Side-chain changes in a minibinder against a Panacea domain protein

The starting design is an 89-residue minibinder that lays its second helix against its target, an antitoxin SocA-like Panacea domain-containing protein from Lactobacillaceae. All structures and effects on binding described here come from computation, not experiment.

Target sequence: MVKYSYNDVADWFLVEGKGKISPKKLQKLVYYAYAWVLTLLNDSSEELNIRLFDDAKFEAWVHGPVLRDLHAEYASYGFENIEEPKEQPEFVEDIQDILEQVWEVYGNYSADQLESMTHQEKPWRNARKDLSPLDSSSTLIDDRDIFNCYIQRVG

Starting design: ELDLEDEGYDKDTATILYSKYTESQIKEIVKFLLRNIRHGKGNTDDYQSILVDIMEFLWKKSKYKTLKEFKKWWDKYIEEVDKEVEEEE

The two are predicted to dock like this:
């Protein structure tokens, strides 16, 4: 698979969202894109050879799955929409199809709805199992947990 | 085709989490966050993001028409709370 950066995925959603994407919502959309590529393009949790990107890893923050460097890049926007011009990156057909489906399914949820959804899923919960709701964390979310969670949703 | 769960969530997380607290209790949470950020304890970026949630919650409850006007109040509020944290140390 052609190797992409997490920033390529983020830029794609920023363009697709037409200026209506907050930093919190961006993180969740990138997470769902990563999760579905991981699930749909690999055959088993024992051999996760295909990843949408490998230059960043999701941490289990209070706000759900977060890429730290992506957070730092857009933190100055607070809860407001990111209004930066971006060129939409090109992805191979299989990835492009998955990104479009992720946008269709998740793009109309609010940032808080998406965050709440990730709080109810095992990948985030497993990474925070000994923490109280407001305890901060940098614990990495396990890709095998992501695959095992999302494979159950494949028809 | 993706087979996705529909959780039906409509609620603003910041509103749900903070709606039951008094102003005094919110202030204690802000003090906790500022103290940890000041001392580099834990994931301070995560704590900063919680402050953003509290700012949004308080703005939605306020009578300020714009975020720009509210942020002037918020900056003063944070400055005052931060001074209290410093004095308690």
């Amino acid at each position: 698979m052609v190797k992409y950066s997490y920033n390529d995925v983020a830029d794609w959603f920023l363009v697709e969202g037409k200026g209506k994407i907050s930093p919190k919502k961006l993180q969740k959309l990138v997470y769902y894109a990563y999760a579905w590529v991981l699930t749909l393009l690999n055959d088993s949790s024992e051999e996760l050879n295909i990843r949408l990107f490998d230059d960043a890893k999701f941490e289990a923050w209070v706000h759900g799955p977060v890429l730290r460097d992506l957070h730092a890049e857009y933190a100055s926007y607070g809860f407001e929409n990111i209004e930066e011009p971006k060129e939409q990156p090109e992805f191979v057909e299989d990835i492009q199809d998955i990104l479009e489906q992720v946008w269709e399914v998740y793009g109309n949820y609010s940032a808080d709805q998406l965050e709440s959804m990730t709080h109810q899923e095992k990948p985030w919960r497993n990474a925070r199992k000994d923490l109280s709701p407001l305890d901060s964390s940098s614990t990495l979310i396990d890709d095998r947990d992501i695959f095992n969670c999302y494979i159950q949703r494949v028809g | 085709e993706l087979d996705l769960e529909d959780e039906g969530y409509d609620k603003d997380t910041a509103t749900i989490l903070y709606s039951k607290y008094t102003e005094s209790q919110i202030k204690e949470i802000v003090k906790f966050l500022l103290r940890n950020i000041r001392h580099g304890k834990g994931n301070t970026d995560d704590y900063q993001s919680i402050l953003v949630d509290i700012m949004e919650f308080l703005w939605k409850k306020s009578k300020y028409k714009t975020l720009k006007e509210f942020k002037k109040w918020w900056d003063k509020y944070i400055e005052e709370v931060d001074k209290e944290v410093e004095e308690e140390e």

The binder's Asn43, Asp45 and Asp46 gather around the target's Trp61. Further along the helix, the binder's Asp53 pairs with the target's Lys24, and its Val52, Met55 and Trp59 pack against the target's Phe79. The binder's N-terminal loop reaches another surface, around the target's Val105 and Gln113. Each trial is compared with the working design, the best so far.

The first trial puts threonine in place of the binder's Leu4, proline in place of Asp46 and phenylalanine in place of Leu67. On the target, Leu4 touches Val105, Leu67 touches Phe79 and Glu80, and Asp46 rests against Trp61, Val62 and Ser136 while hydrogen bonding to the Val62 backbone. The result is probably a far worse binder, with no reliable pose. Proline cannot keep that bond and may distort the helix, though any of the three changes could contribute.

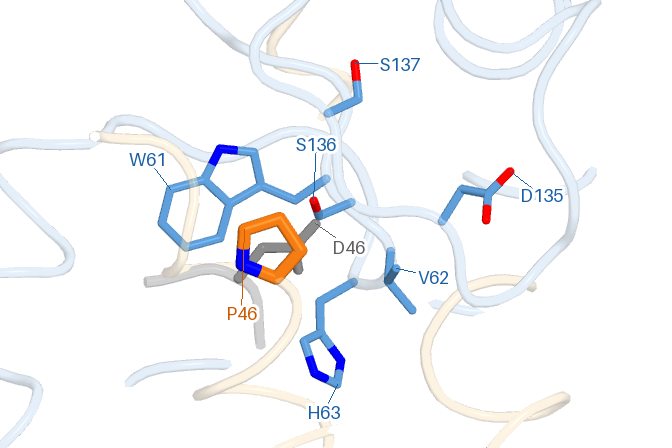
Proline in place of Asp46, laid onto the earlier pose near the target's Trp61, Val62 and Ser136, with the old side chain gray, the new one orange and target residues blue. The close-ups each come from a single predicted structure, whose polar contacts are dashed; a bond that most other predictions lack is treated as absent in the text.

The second trial has isoleucine in place of the binder's Asp45, which packs against the target's Trp61 and His71 and forms a salt bridge with Arg68. The change is predicted to be highly detrimental, and the binder's placement becomes uncertain. Isoleucine offers no charge to the arginine, and its branched side chain may fit poorly.

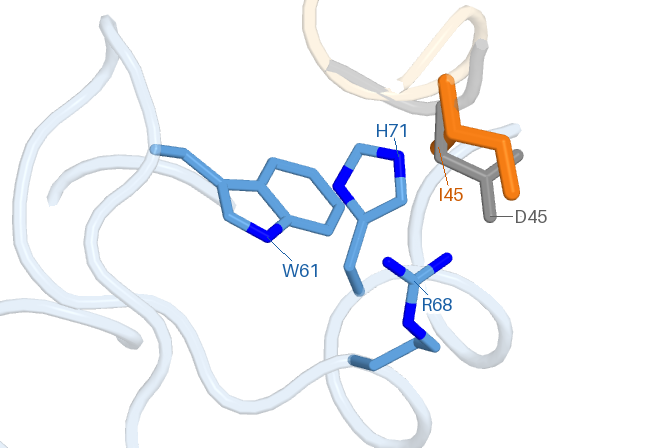
Isoleucine in place of Asp45, with the target's Trp61, Arg68 and His71.

The third trial places leucine at the binder's Asp46, the hydrogen-bond partner of the target's Val62 backbone. The modelled interaction weakens greatly and no clear pose emerges. Leucine is close to aspartate in shape but nonpolar, which suggests that filling the space is not enough.

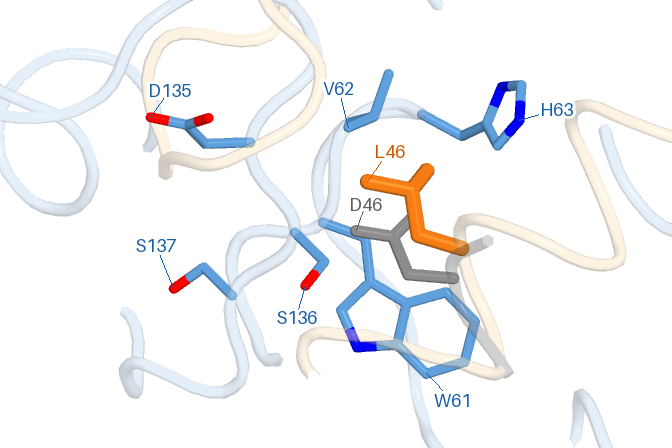
Leucine in place of Asp46, laid onto the earlier pose near the target's Trp61, Val62 and Ser136.

In the fourth trial, valine stands in place of the binder's Asp45, the partner of the target's Arg68. This yields a looser binder by prediction, without a dependable pose. The drop is milder than with isoleucine, but both probably suffer from giving up the salt bridge.

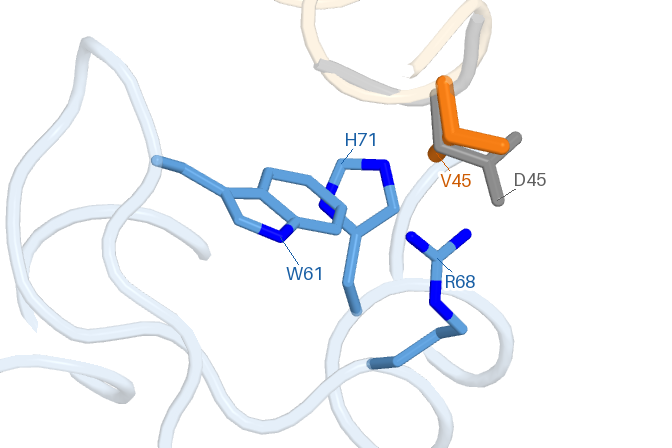
Valine in place of Asp45, with the target's Trp61, Arg68 and His71.

The fifth trial combines proline in place of the binder's Asn43, glutamate in place of Asp45 and serine in place of Asp53. Asn43 hydrogen bonds to the target's Arg68, Ser136 and Ser137, while the aspartates pair with its Arg68 and Lys24, respectively. The computed outcome is a large setback, with the pose unresolved. Glutamate keeps the charge, but proline and serine remove much polar chemistry, so it cannot be judged alone.

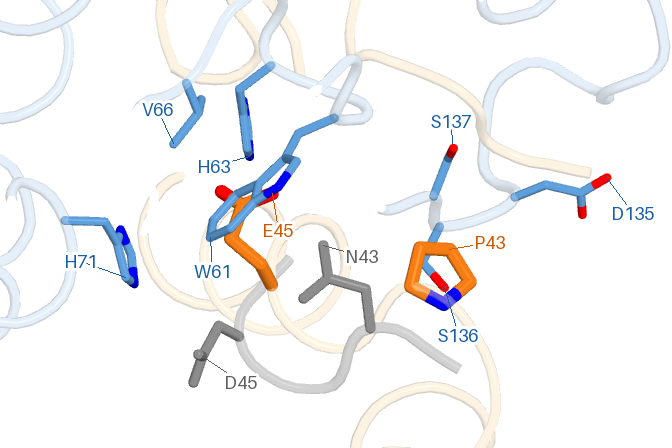
Glutamate in place of Asp45 and proline in place of Asn43, laid onto the earlier pose near the target's Trp61, His71 and Ser136.

The sixth trial sets tyrosine in place of the binder's Asp46, between the target's Val62 and Ser136. The variant is expected to be far less able to bind and has no trustworthy placement. Tyrosine can hydrogen bond, but its hydroxyl probably lies too far out to stand in for the carboxylate.

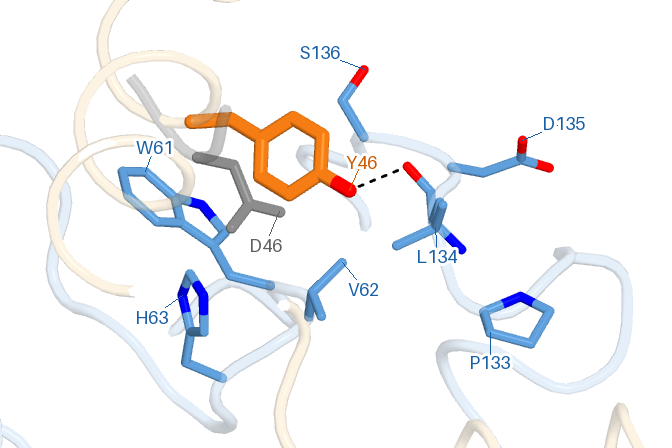
Tyrosine in place of Asp46, with the target's Trp61, Val62, His63 and Pro133 to Ser136.

The seventh trial introduces asparagine in place of the binder's Ser49, whose backbone hydrogen bonds to the target's His63. This probably makes a much worse binder, and the pose is in doubt. A backbone bond need not depend on the side chain, so the larger amide may simply crowd its neighbours.

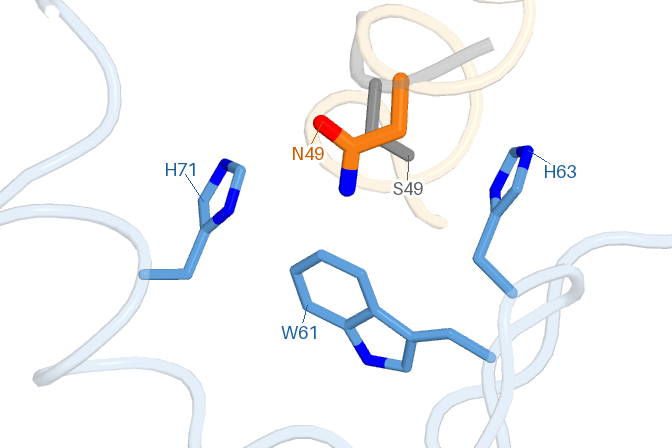
Asparagine in place of Ser49, with the target's Trp61, His63 and His71.

The eighth trial brings valine in place of the binder's Leu17, methionine in place of Asp45 and glutamate in place of Asp53. Leu17 only grazes the target's Leu134, whereas the aspartates bridge to its Arg68 and Lys24. The set is predicted to harm binding severely, leaving no settled pose. Losing the charge at position 45 could suffice, so the effect of lengthening Asp53, near the target's acidic Glu115, remains unknown.

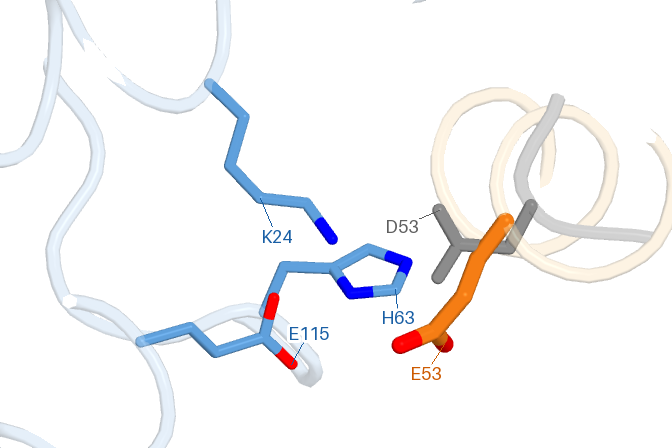
Glutamate in place of Asp53, with the target's Lys24, His63 and Glu115.

The ninth trial has phenylalanine in place of the binder's Asp6, a loop residue that brushes the target's Tyr109. The computed interaction weakens, and the binder is no longer placed with confidence. So slight a contact does not explain the loss.

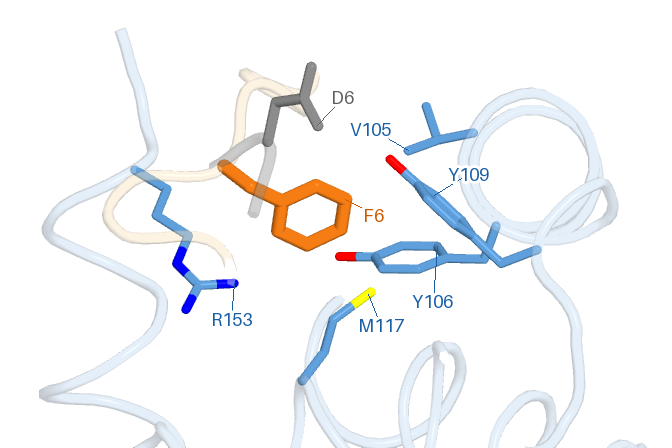
Phenylalanine in place of Asp6, with the target's Val105, Tyr106, Tyr109, Met117 and Arg153.

The tenth trial puts tryptophan in place of the binder's Asp46, beside the target's Trp61 and Val62. The prediction is a far looser binder with no convincing pose. As with tyrosine, a bulky ring seems a poor substitute for a carboxylate that accepts a backbone hydrogen bond.

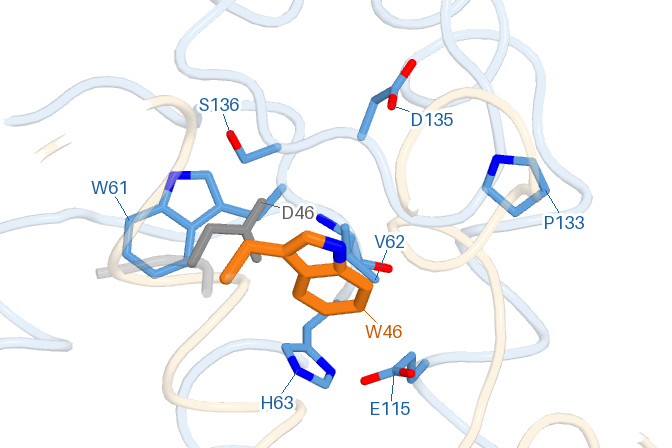
Tryptophan in place of Asp46, laid onto the earlier pose near the target's Trp61, Val62, His63 and Ser136.

The eleventh trial uses phenylalanine in place of the binder's Tyr64, a loop residue with no lasting target contact. The predicted outcome is an improvement, and the change enters the working design. Phenylalanine also stays clear of the target, and the binder's Asn43 stops packing against the target's Ser137. The contacts do not account for the gain, which may arise within the binder's own fold.

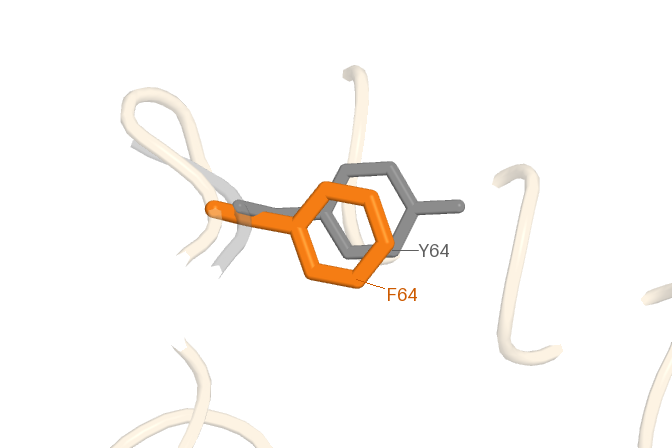
Phenylalanine in place of Tyr64, with no target residue close enough to be drawn.

In the twelfth trial, tyrosine stands in place of the binder's Phe32, which lightly touches the target's Leu134 from the first helix. The variant is expected to bind better and is carried forward. Tyrosine grazes both Leu134 and Asp135. Elsewhere, the binder's Ile29 now packs against Leu134, its Asn43 regains contact with the target's Ser137, and its Asp46 gains a hydrogen bond to the Ser137 backbone. The added hydroxyl may help seat the binder along this target loop.

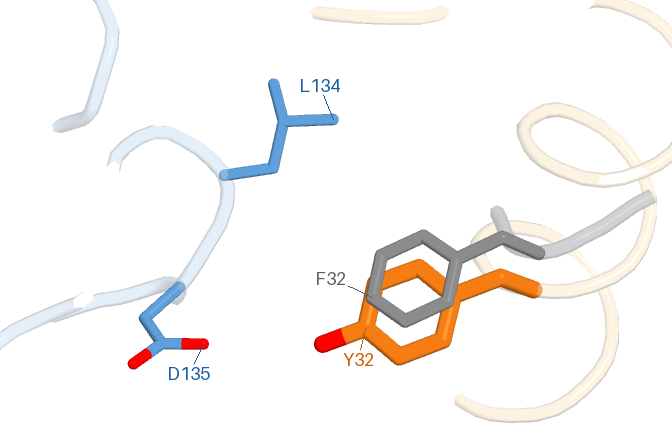
Tyrosine in place of Phe32, with the target's Leu134 and Asp135.

The thirteenth trial combines glutamate in place of the binder's Asp12, tyrosine in place of Asp45 and glycine in place of Asp53. On the target, Asp12 lies against the like-charged Asp112, Asp45 pairs with Arg68, and Asp53 pairs with Lys24 and hydrogen bonds to His63. This is probably a far worse binder, and no firm pose is found. Neither tyrosine nor glycine can form a salt bridge, and glycine tends to destabilize helices, though the effects cannot be separated.

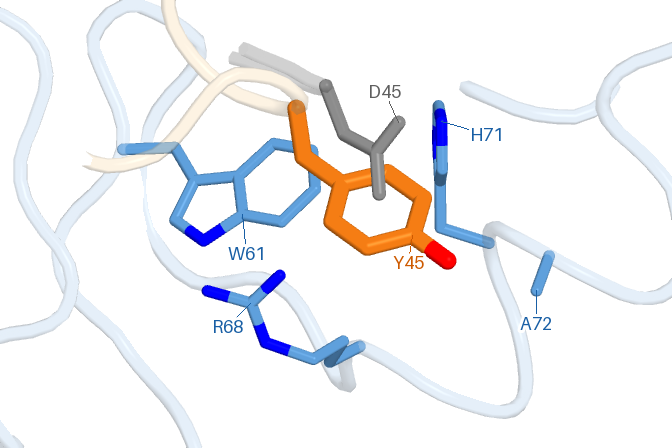
Tyrosine in place of Asp45, laid onto the earlier pose near the target's Trp61, Arg68, His71 and Ala72.

The fourteenth trial has glutamate in place of the binder's Asp6, asparagine in place of Leu17 and lysine in place of Met55. Asp6 by now has no steady contact, while Leu17 packs against the target's Leu134 and Met55 against its Phe79. Together the changes are predicted to benefit binding, and all three are kept. Glu6 and Asn17 make no persistent contact, and Lys55 still lies against Phe79, presumably through its hydrocarbon stem. The pose shifts: the binder's Tyr9 and Thr15 meet the target's Pro133 and Ser116, respectively, and the backbone of its Ala14 hydrogen bonds to the target's His119. This reseating of the N-terminal loop may explain the gain, but no single change can be credited.

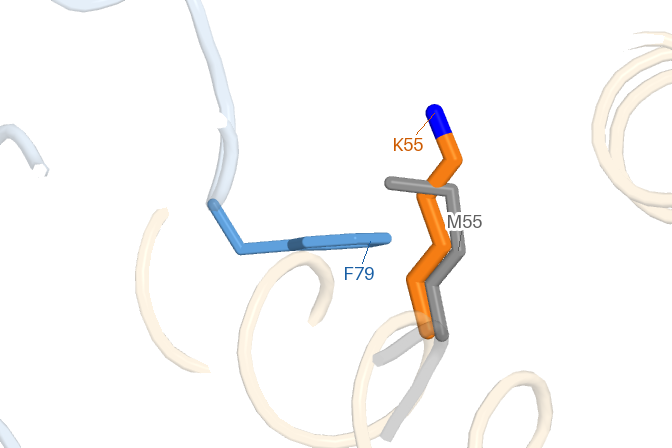
Lysine in place of Met55, with the target's Phe79.

The fifteenth trial puts leucine in place of the binder's Tyr9, aspartate in place of Thr13 and glutamate in place of Asp46. On the target, Tyr9 packs against Pro133, Thr13 skims His119, Gln120 and Arg125, and Asp46 bonds to the backbones of Val62 and Ser137. The modelled binding stays about the same, and the working design is retained. Leu9 and Asp13 only graze the target's Leu134 and Pro133, respectively. Glu46 keeps both backbone bonds and adds a salt bridge with the target's Arg128, but no longer packs against Val62. The binder's Thr15 trades its contact with the target's Ser116 for a hydrogen bond to His119, and its Asn43 loses hold of the target's Ser137. Gains and losses may cancel, and the carboxylate appears to be what matters at position 46.

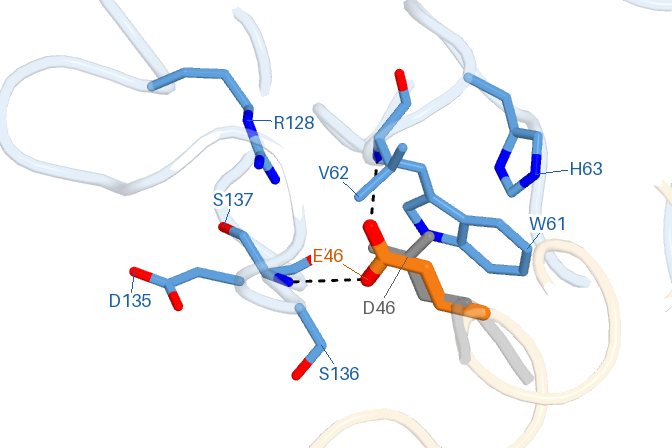
Glutamate in place of Asp46, with the target's Trp61, Val62, Arg128, Ser136 and Ser137.

The best design overall is that of the fourteenth trial, carrying Glu6, Asn17, Tyr32, Lys55 and Phe64. It is predicted to bind far better than the starting design, with a confidently modelled interface in which its Tyr32 hydrogen bonds to the backbone of the target's Leu134.

Final design: ELDLEEEGYDKDTATINYSKYTESQIKEIVKYLLRNIRHGKGNTDDYQSILVDIKEFLWKKSKFKTLKEFKKWWDKYIEEVDKEVEEEE

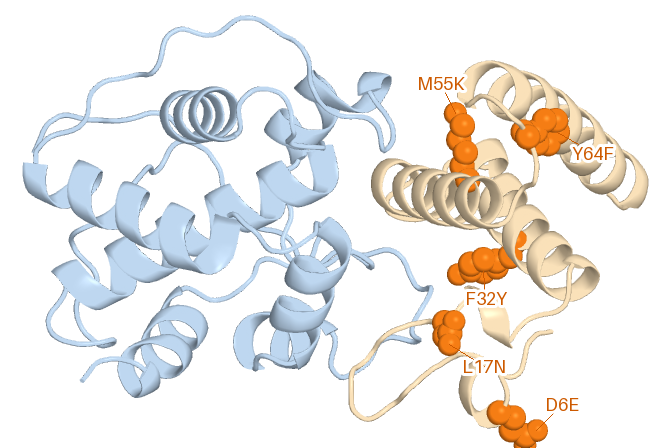
The final complex, with the target pale blue, the binder pale orange and the side chains that differ from the start as orange spheres.

Against this target, the predictions favor a polar core around its Trp61. The binder is best served by a carboxylate at position 46 for the backbones of the target's Val62 and Ser137, aspartate at 45 for the target's Arg68, and a small serine at 49 beside the target's His63. The binder's Asn43 and Asp53 also hold polar contacts, although neither is tested alone. Around this core, the models favor tyrosine at 32 and nonpolar packing against the target's Pro133, Leu134 and Phe79, with lysine acceptable at 55, and phenylalanine at 64 away from the interface. They argue against hydrophobic replacements at 45, hydrophobic or aromatic ones at 46, asparagine at 49 and phenylalanine at 6.